Q: The target is DNA-directed RNA polymerase subunit beta from Nocardia brasiliensis.

Target sequence: MPNTEIPTEKRAAALESKRRFHEVTCGLSTRIRPEFARLEFTVGSVGAVMMPAHIGALVKARMLAQPYGQAGPIVSHPRSKRWTLLVRPDIPYDIPLFAELNRDNVSVVPIGSEVPLPSPFAQPLSYREWVLEPIDDFQPSGLAVVNMIRSCVSLLRR

Starting minibinder: MTLKEIVKKVKDNLDKLFSLAEKLALIAIATEDLSPEEIEEKLRKKFKDLGVSDENIEKAMYIVSFRLEHPDDPSVTYDQAYNYAKSKIS

Structure prediction before any mutation:
């Protein structure tokens, strides 16, 4: 059994401090799963797009390269080699579009679904990592992210 | 659009249901600390609670099972999952 070096009370306080930061400063509807020492947010006022990490890395680089460009918060899920990009939830439900994205392993997360976030602890208590940690309530347009994904996939196939 | 609203639109169209099953499997793989068997059970229950028929759940679960065999391989495609599911049904 792994031995955590952080007392239970300090773990709860650290989780609550981070939950509060996400909620108050970042606008992420965040809850704690204490049995997993894990934070999750519920997709709603902030959306999520999940993709293979190599697509996410190219999307991040190209968005940051734009004039005044920002990429928004990005979570790495290393076990599945996937990234979640947090976005404004402006992507319309469009079955042909979603089928196209699925062909490239890209998923727009439905409203009401929960997405795990990195916790403030070192491994082994947490293995998810922020690629880009939220510092404010900014997220890029979900449509802008989708369009960038489509561009990156097109480039990769040439 | 919420998952409940999406399922209402797609539950009786097998191709659309397959696309939804693919999305939910990929999300579960990324977000859950569950075994493949537990993910399958969770998704079966989710579809049932959202009103998908037992027959269509079993068909959709071929998509889910295919994705769960290769959870960390980003080169696996929806076309592969779709073709697998169609072969199991026909």
């Amino acid at each position: 059994m792994p031995n955590t070096e952080i007392p239970t009370e300090k773990r709860a306080a650290a989780l609550e401090s981070k939950r509060r930061f996400h909620e108050v400063t970042c606008g992420l509807s965040t809850r704690i799963r204490p049995e997993f020492a894990r934070l999750e947010f519920t997709v709603g006022s902030v959306g999520a797009v999940m993709m293979p990490a190599h697509i996410g890395a190219l999307v991040k680089a190209r968005m940051l390269a734009q004039p005044y460009g920002q990429a928004g918060p990005i979570v790495s899920h290393p076990r599945s080699k996937r990234w979640t990009l947090l976005v404004r939830p402006d992507i319309p439900y469009d079955i042909p579009l979603f089928a196209e994205l699925n062909r490239d392993n890209v998923s727009v997360v439905p409203i009401g679904s929960e997405v795990p976030l990195p916790s403030p602890f070192a491994q082994p208590l947490s293995y998810r990592e922020w690629v880009l940690e939220p510092i404010d309530d900014f997220q890029p347009s979900g449509l802008a992210v989708v369009n960038m994904i489509r561009s990156c996939v097109s480039l990769l196939r040439r | 659009m919420t998952l409940k609203e999406i399922v209402k639109k797609v539950k009786d169209n097998l191709d659309k249901l397959f696309s939804l099953a693919e999305k939910l499997a990929l999300i579960a793989i990324a977000t859950e600390d569950l075994s493949p068997e537990e993910i399958e059970e969770k998704l079966r229950k989710k579809f049932k609670d959202l009103g998908v028929s037992d027959e269509n759940i079993e068909k959709a679960m071929y998509i889910v099972s295919f994705r769960l065999e290769h959870p960390d391989d980003p080169s696996v495609t929806y076309d592969q999952a779709y073709n697998y599911a169609k072969s199991k049904i026909s």

A: All structures and binding outcomes here are computed predictions, not measurements.

Q: What does K86M, in the binder's fifth helix, do?

A: It ranks higher and becomes the working design. Neither lysine nor methionine holds a contact with the target, so any benefit is presumably indirect. Elsewhere, binder Ile6, Ile27 and Asp72 gain packing against target Pro110, Ser107 and Lys81, respectively, while binder Lys23 leaves Pro110.

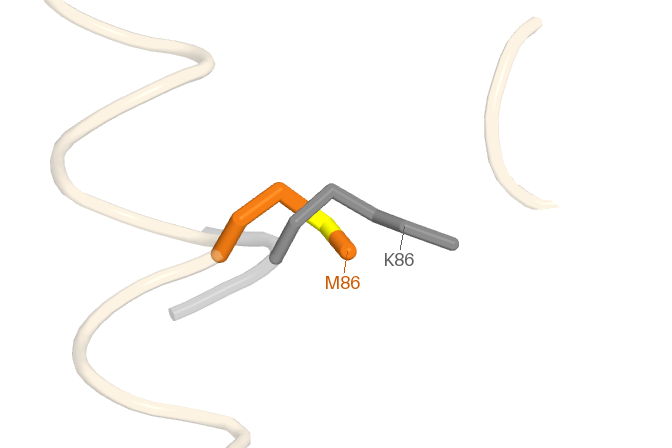
K86M has no target residue close enough to draw; close-ups show old side chains in gray, new ones in orange and target residues in blue. Throughout, dashed lines are the polar contacts of just the one model drawn; the text goes by what most predictions agree on, which may be fewer bonds.

Q: And L26Q, in the second helix?

A: Predicted binding is essentially unchanged, so Leu26 stays. Leucine rests against target Arg82 and Asn105, whereas glutamine hydrogen-bonds to both. Offsetting shifts may cancel any gain: binder Arg67, for instance, comes near the like-charged Arg82.

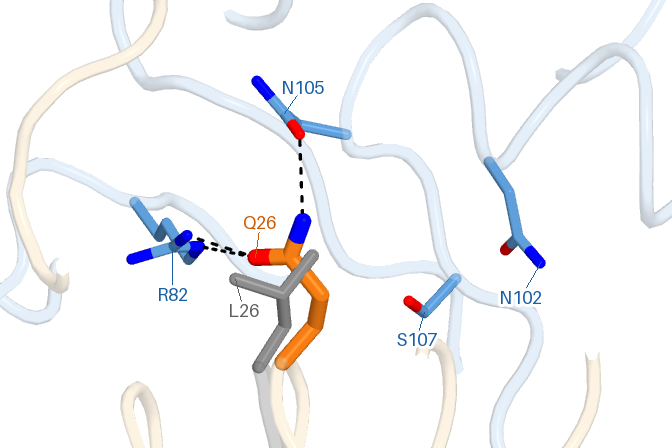
L26Q is shown with target Arg82, Asn102, Asn105 and Ser107.

Q: How does L3I in the first helix fare together with V76A in a loop?

A: The mutant ranks far lower and is dropped. Binder Leu3 only grazes target Pro110 and Ile111, and binder Val76 bonds to target Asn105 through its backbone, as alanine could too. The mutant has no reliable placement on the target, and neither change can be singled out.

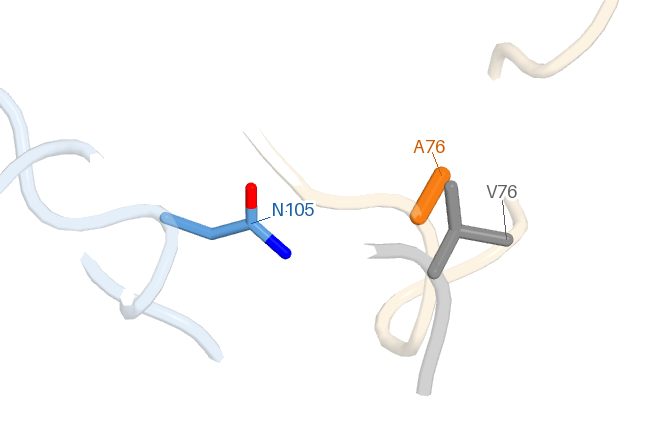
V76A is shown with target Asn105.

Q: What about the loop change D72E?

A: The predicted effect is strongly negative. Binder Asp72 lies against target Ser80 and Lys81, but with glutamate the model finds no dependable arrangement. The charge is the same, which suggests that the shorter side chain matters. Aspartate stays.

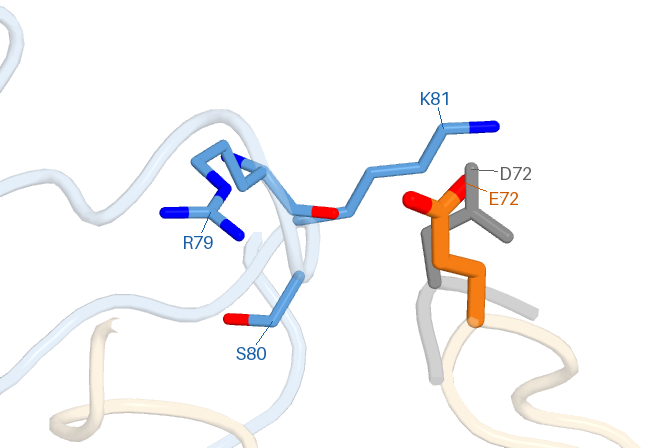
D72E is shown with target Arg79, Ser80 and Lys81.

Q: What happens with L3V alone?

A: It is predicted to be highly deleterious and is discarded. Leucine's light touch on target Pro110 and Ile111 hardly explains why the whole pose becomes uncertain. Valine and isoleucine both branch next to the backbone, so they may suit the binder's helix less well.

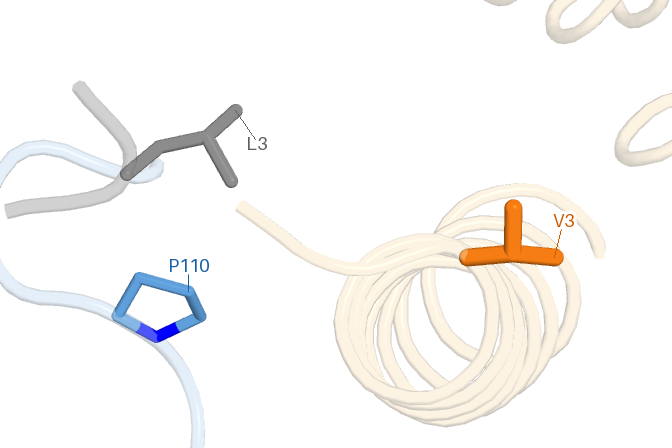
L3V, laid onto the earlier design's pose, is shown with target Pro110.

Q: How does S19N, in the second helix, compare?

A: Predicted binding is greatly improved, and this becomes the working design. Serine bonds to target Asn102 through the backbone. Asparagine keeps that link, adds a side-chain hydrogen bond to Asn102 and packs against target Ala99. Its larger amide probably reaches the target helix more fully.

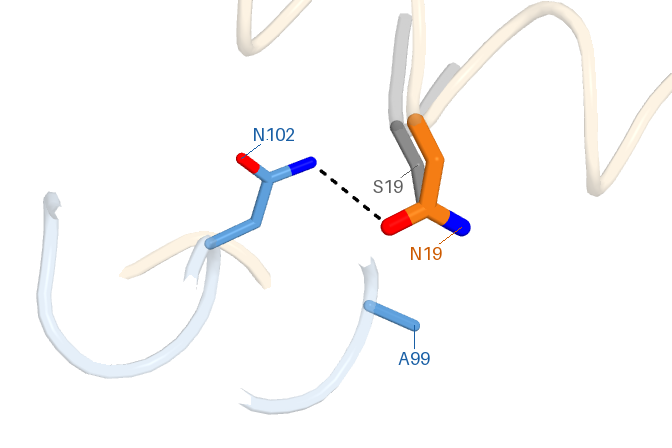
S19N is shown with target Ala99 and Asn102.

Q: What does the loop change P71A do?

A: It ranks much lower, with no trustworthy pose, so proline stays. Binder Pro71 merely brushes target Ser80, too little to explain this. Its rigid ring may shape the loop that carries binder Asp72.

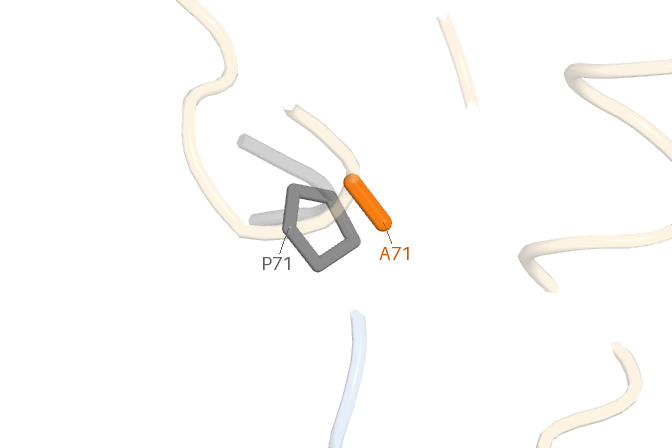
P71A is shown with no target residue near enough to draw.

Q: And M1W, at the binder's N-terminus, combined with P71L?

A: Predicted binding is sharply reduced, and both are dropped. Binder Met1 packs on target Tyr93 and forms a backbone-to-backbone hydrogen bond with target Ile111, while the mutant has no settled position. Tryptophan may be too bulky, but losing Pro71 could be enough, as with P71A.

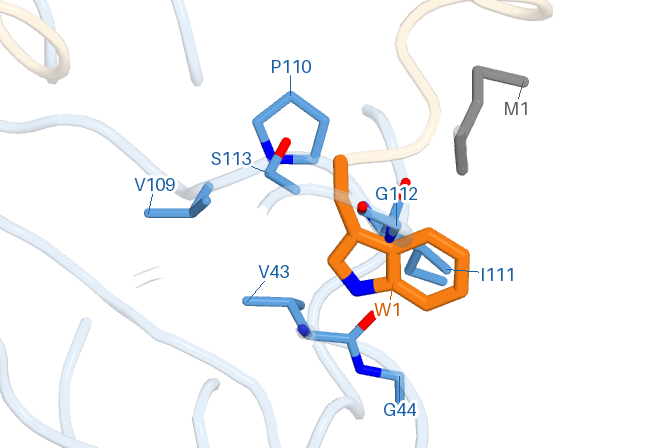
M1W, laid onto the earlier design's pose, is shown with nearby target residues including Val109, Pro110 and Ile111.

Q: What about reversing a charge with D72K?

A: This is predicted to be strongly deleterious, so Asp72 remains. In the current working design, aspartate forms a salt bridge with target Lys81. Lysine loses it and lies against target Arg79 and Ser80, bringing positive charge to an already basic patch. With D72E, this suggests that both length and charge count.

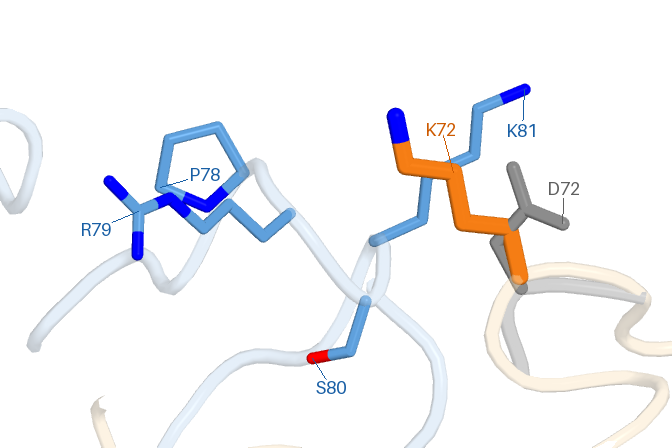
D72K is shown with target Pro78, Arg79, Ser80 and Lys81.

Q: How does E22Y, in the second helix, fare?

A: The mutant ranks far lower and is set aside. Binder Glu22 packs against target Asn102, but tyrosine yields no convincing pose. A large aromatic ring may fit this polar spot poorly.

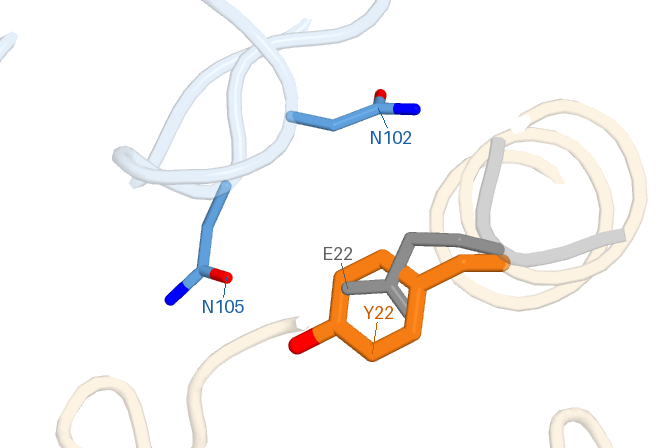
E22Y, laid onto the earlier design's pose, is shown with target Asn102 and Asn105.

Q: What comes of K9Q in the first helix plus K23Q in the second?

A: The predicted effect is positive, and both join the working design. Binder Lys9 has no lasting contact, while Gln9 lightly touches target Tyr93 and Ile95. Binder Lys23 hydrogen-bonds to the backbone of target Val108, whereas Gln23 packs against target Phe98 and Asn102. Neutral amides may suit this partly hydrophobic surface better, though the credit cannot be divided.

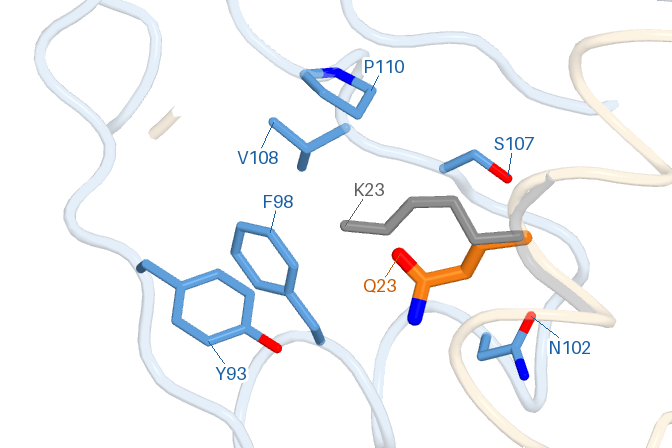
K23Q is shown with target residues including Phe98, Asn102 and Val108.

Q: And E22D?

A: Predicted binding is improved, and the change is carried forward. Where glutamate only leans on target Asn102, aspartate hydrogen-bonds to it, although binder Asn19 gives up its own bond to that residue. The shorter side chain probably positions its carboxylate better, consistent with tyrosine being too large.

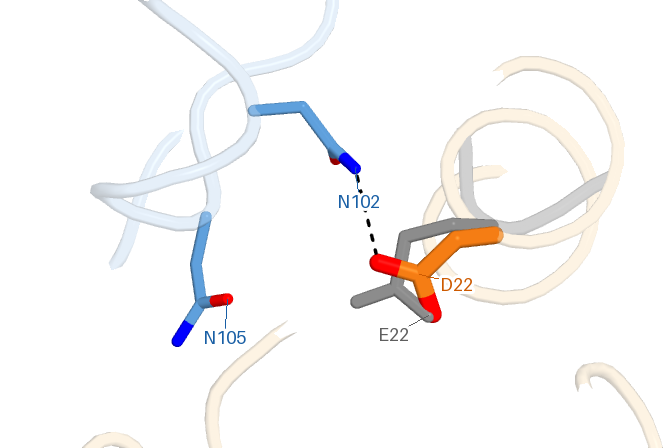
E22D is shown with target Asn102 and Asn105.

Q: What does Q23N do?

A: It is predicted to be neutral, so Gln23 stays. Both amides pack on target Asn102, and asparagine adds hydrogen bonds to it and to target Ser107. As with L26Q, extra hydrogen bonds bring no clear advantage, perhaps because they replace bonds to water.

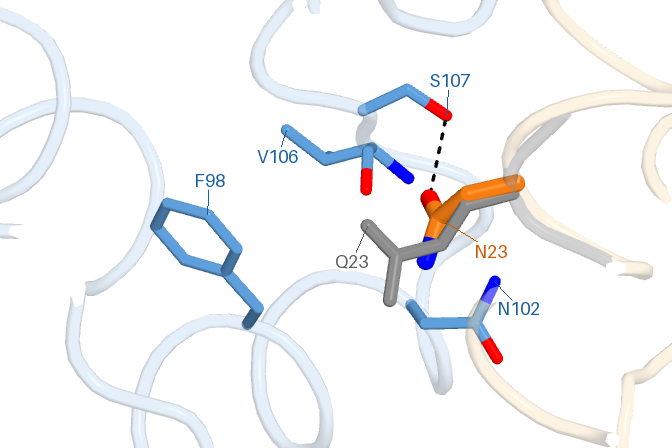
Q23N is shown with target Phe98, Asn102, Val106 and Ser107.

Q: What about R67F, in the fourth helix?

A: It ranks far lower and is not kept. Binder Arg67 hydrogen-bonds to target Asn105, which the phenylalanine side chain cannot do, and the ring finds no steady partner. Other contacts rearrange too, with binder Asp72 leaving target Ser80. Arginine's long polar reach seems important.

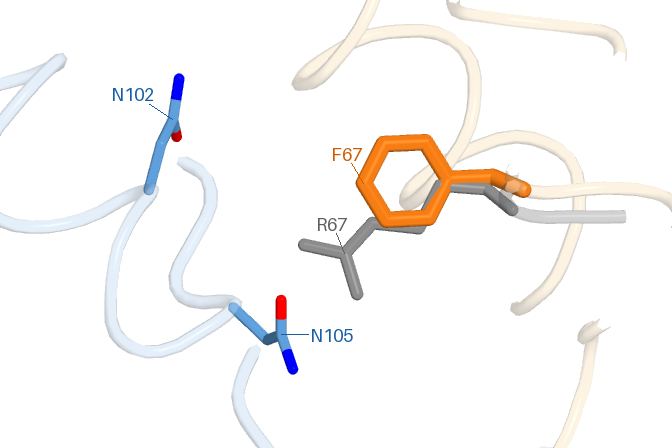
R67F is shown with target Asn102 and Asn105.

Q: How do L26Y and T31Q, both in the second helix, fare together?

A: Predicted binding is reduced, so neither is kept. Binder Tyr26 extends beyond leucine's contact with target Asn105 to Met50 and Arg82, and bonds to the Asn105 backbone. Binder Gln31 keeps threonine's packing on target Met50 and Pro116 and adds Val115, but loses the backbone bond to target Arg128. Binder Ile27 also leaves Met50. The added bulk may displace existing contacts, though either change could be responsible.

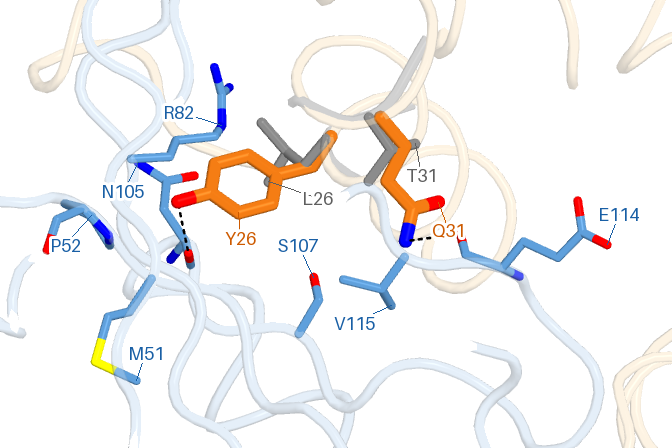
L26Y and T31Q are shown with target residues including Arg82, Asn105 and Val115.

Q: Which design is best overall?

A: The one carrying K9Q, S19N, E22D, K23Q and K86M. It ranks far higher than the start, and its interface is predicted with confidence.

Final sequence: MTLKEIVKQVKDNLDKLFNLADQLALIAIATEDLSPEEIEEKLRKKFKDLGVSDENIEKAMYIVSFRLEHPDDPSVTYDQAYNYAMSKIS

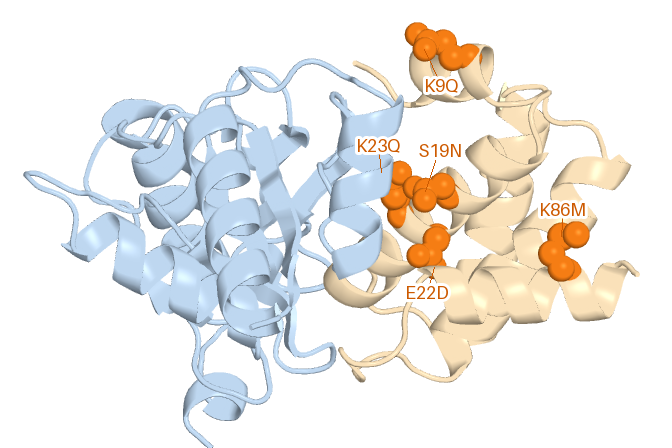
The final complex has the target in pale blue, the binder in pale orange and side chains that differ from the start as orange spheres.

Q: What does this target want from a binder?

A: The predictions favor modest polar side chains around target Ala99 and Asn102: binder Asn19, Asp22 and an amide at 23. Target Asn105 takes hydrogen bonds from binder Arg67 and the backbones of Pro74 and Val76. The short, acidic binder Asp72 suits target Ser80 and Lys81.

Other contacts persist from the start, though no mutant tests them alone. Binder Met1 and Ile6 offer hydrophobic packing to target Tyr93, binder Ile27 and Thr31 cover target Met50, and binder Asp33 forms salt bridges with target Arg38 and Arg128.

The predictions argue against aromatic rings at binder positions 22 and 67, a longer or positive side chain at 72, and enlarging 26 and 31 together. They also favor keeping binder Leu3 and Pro71, however little those residues touch the target.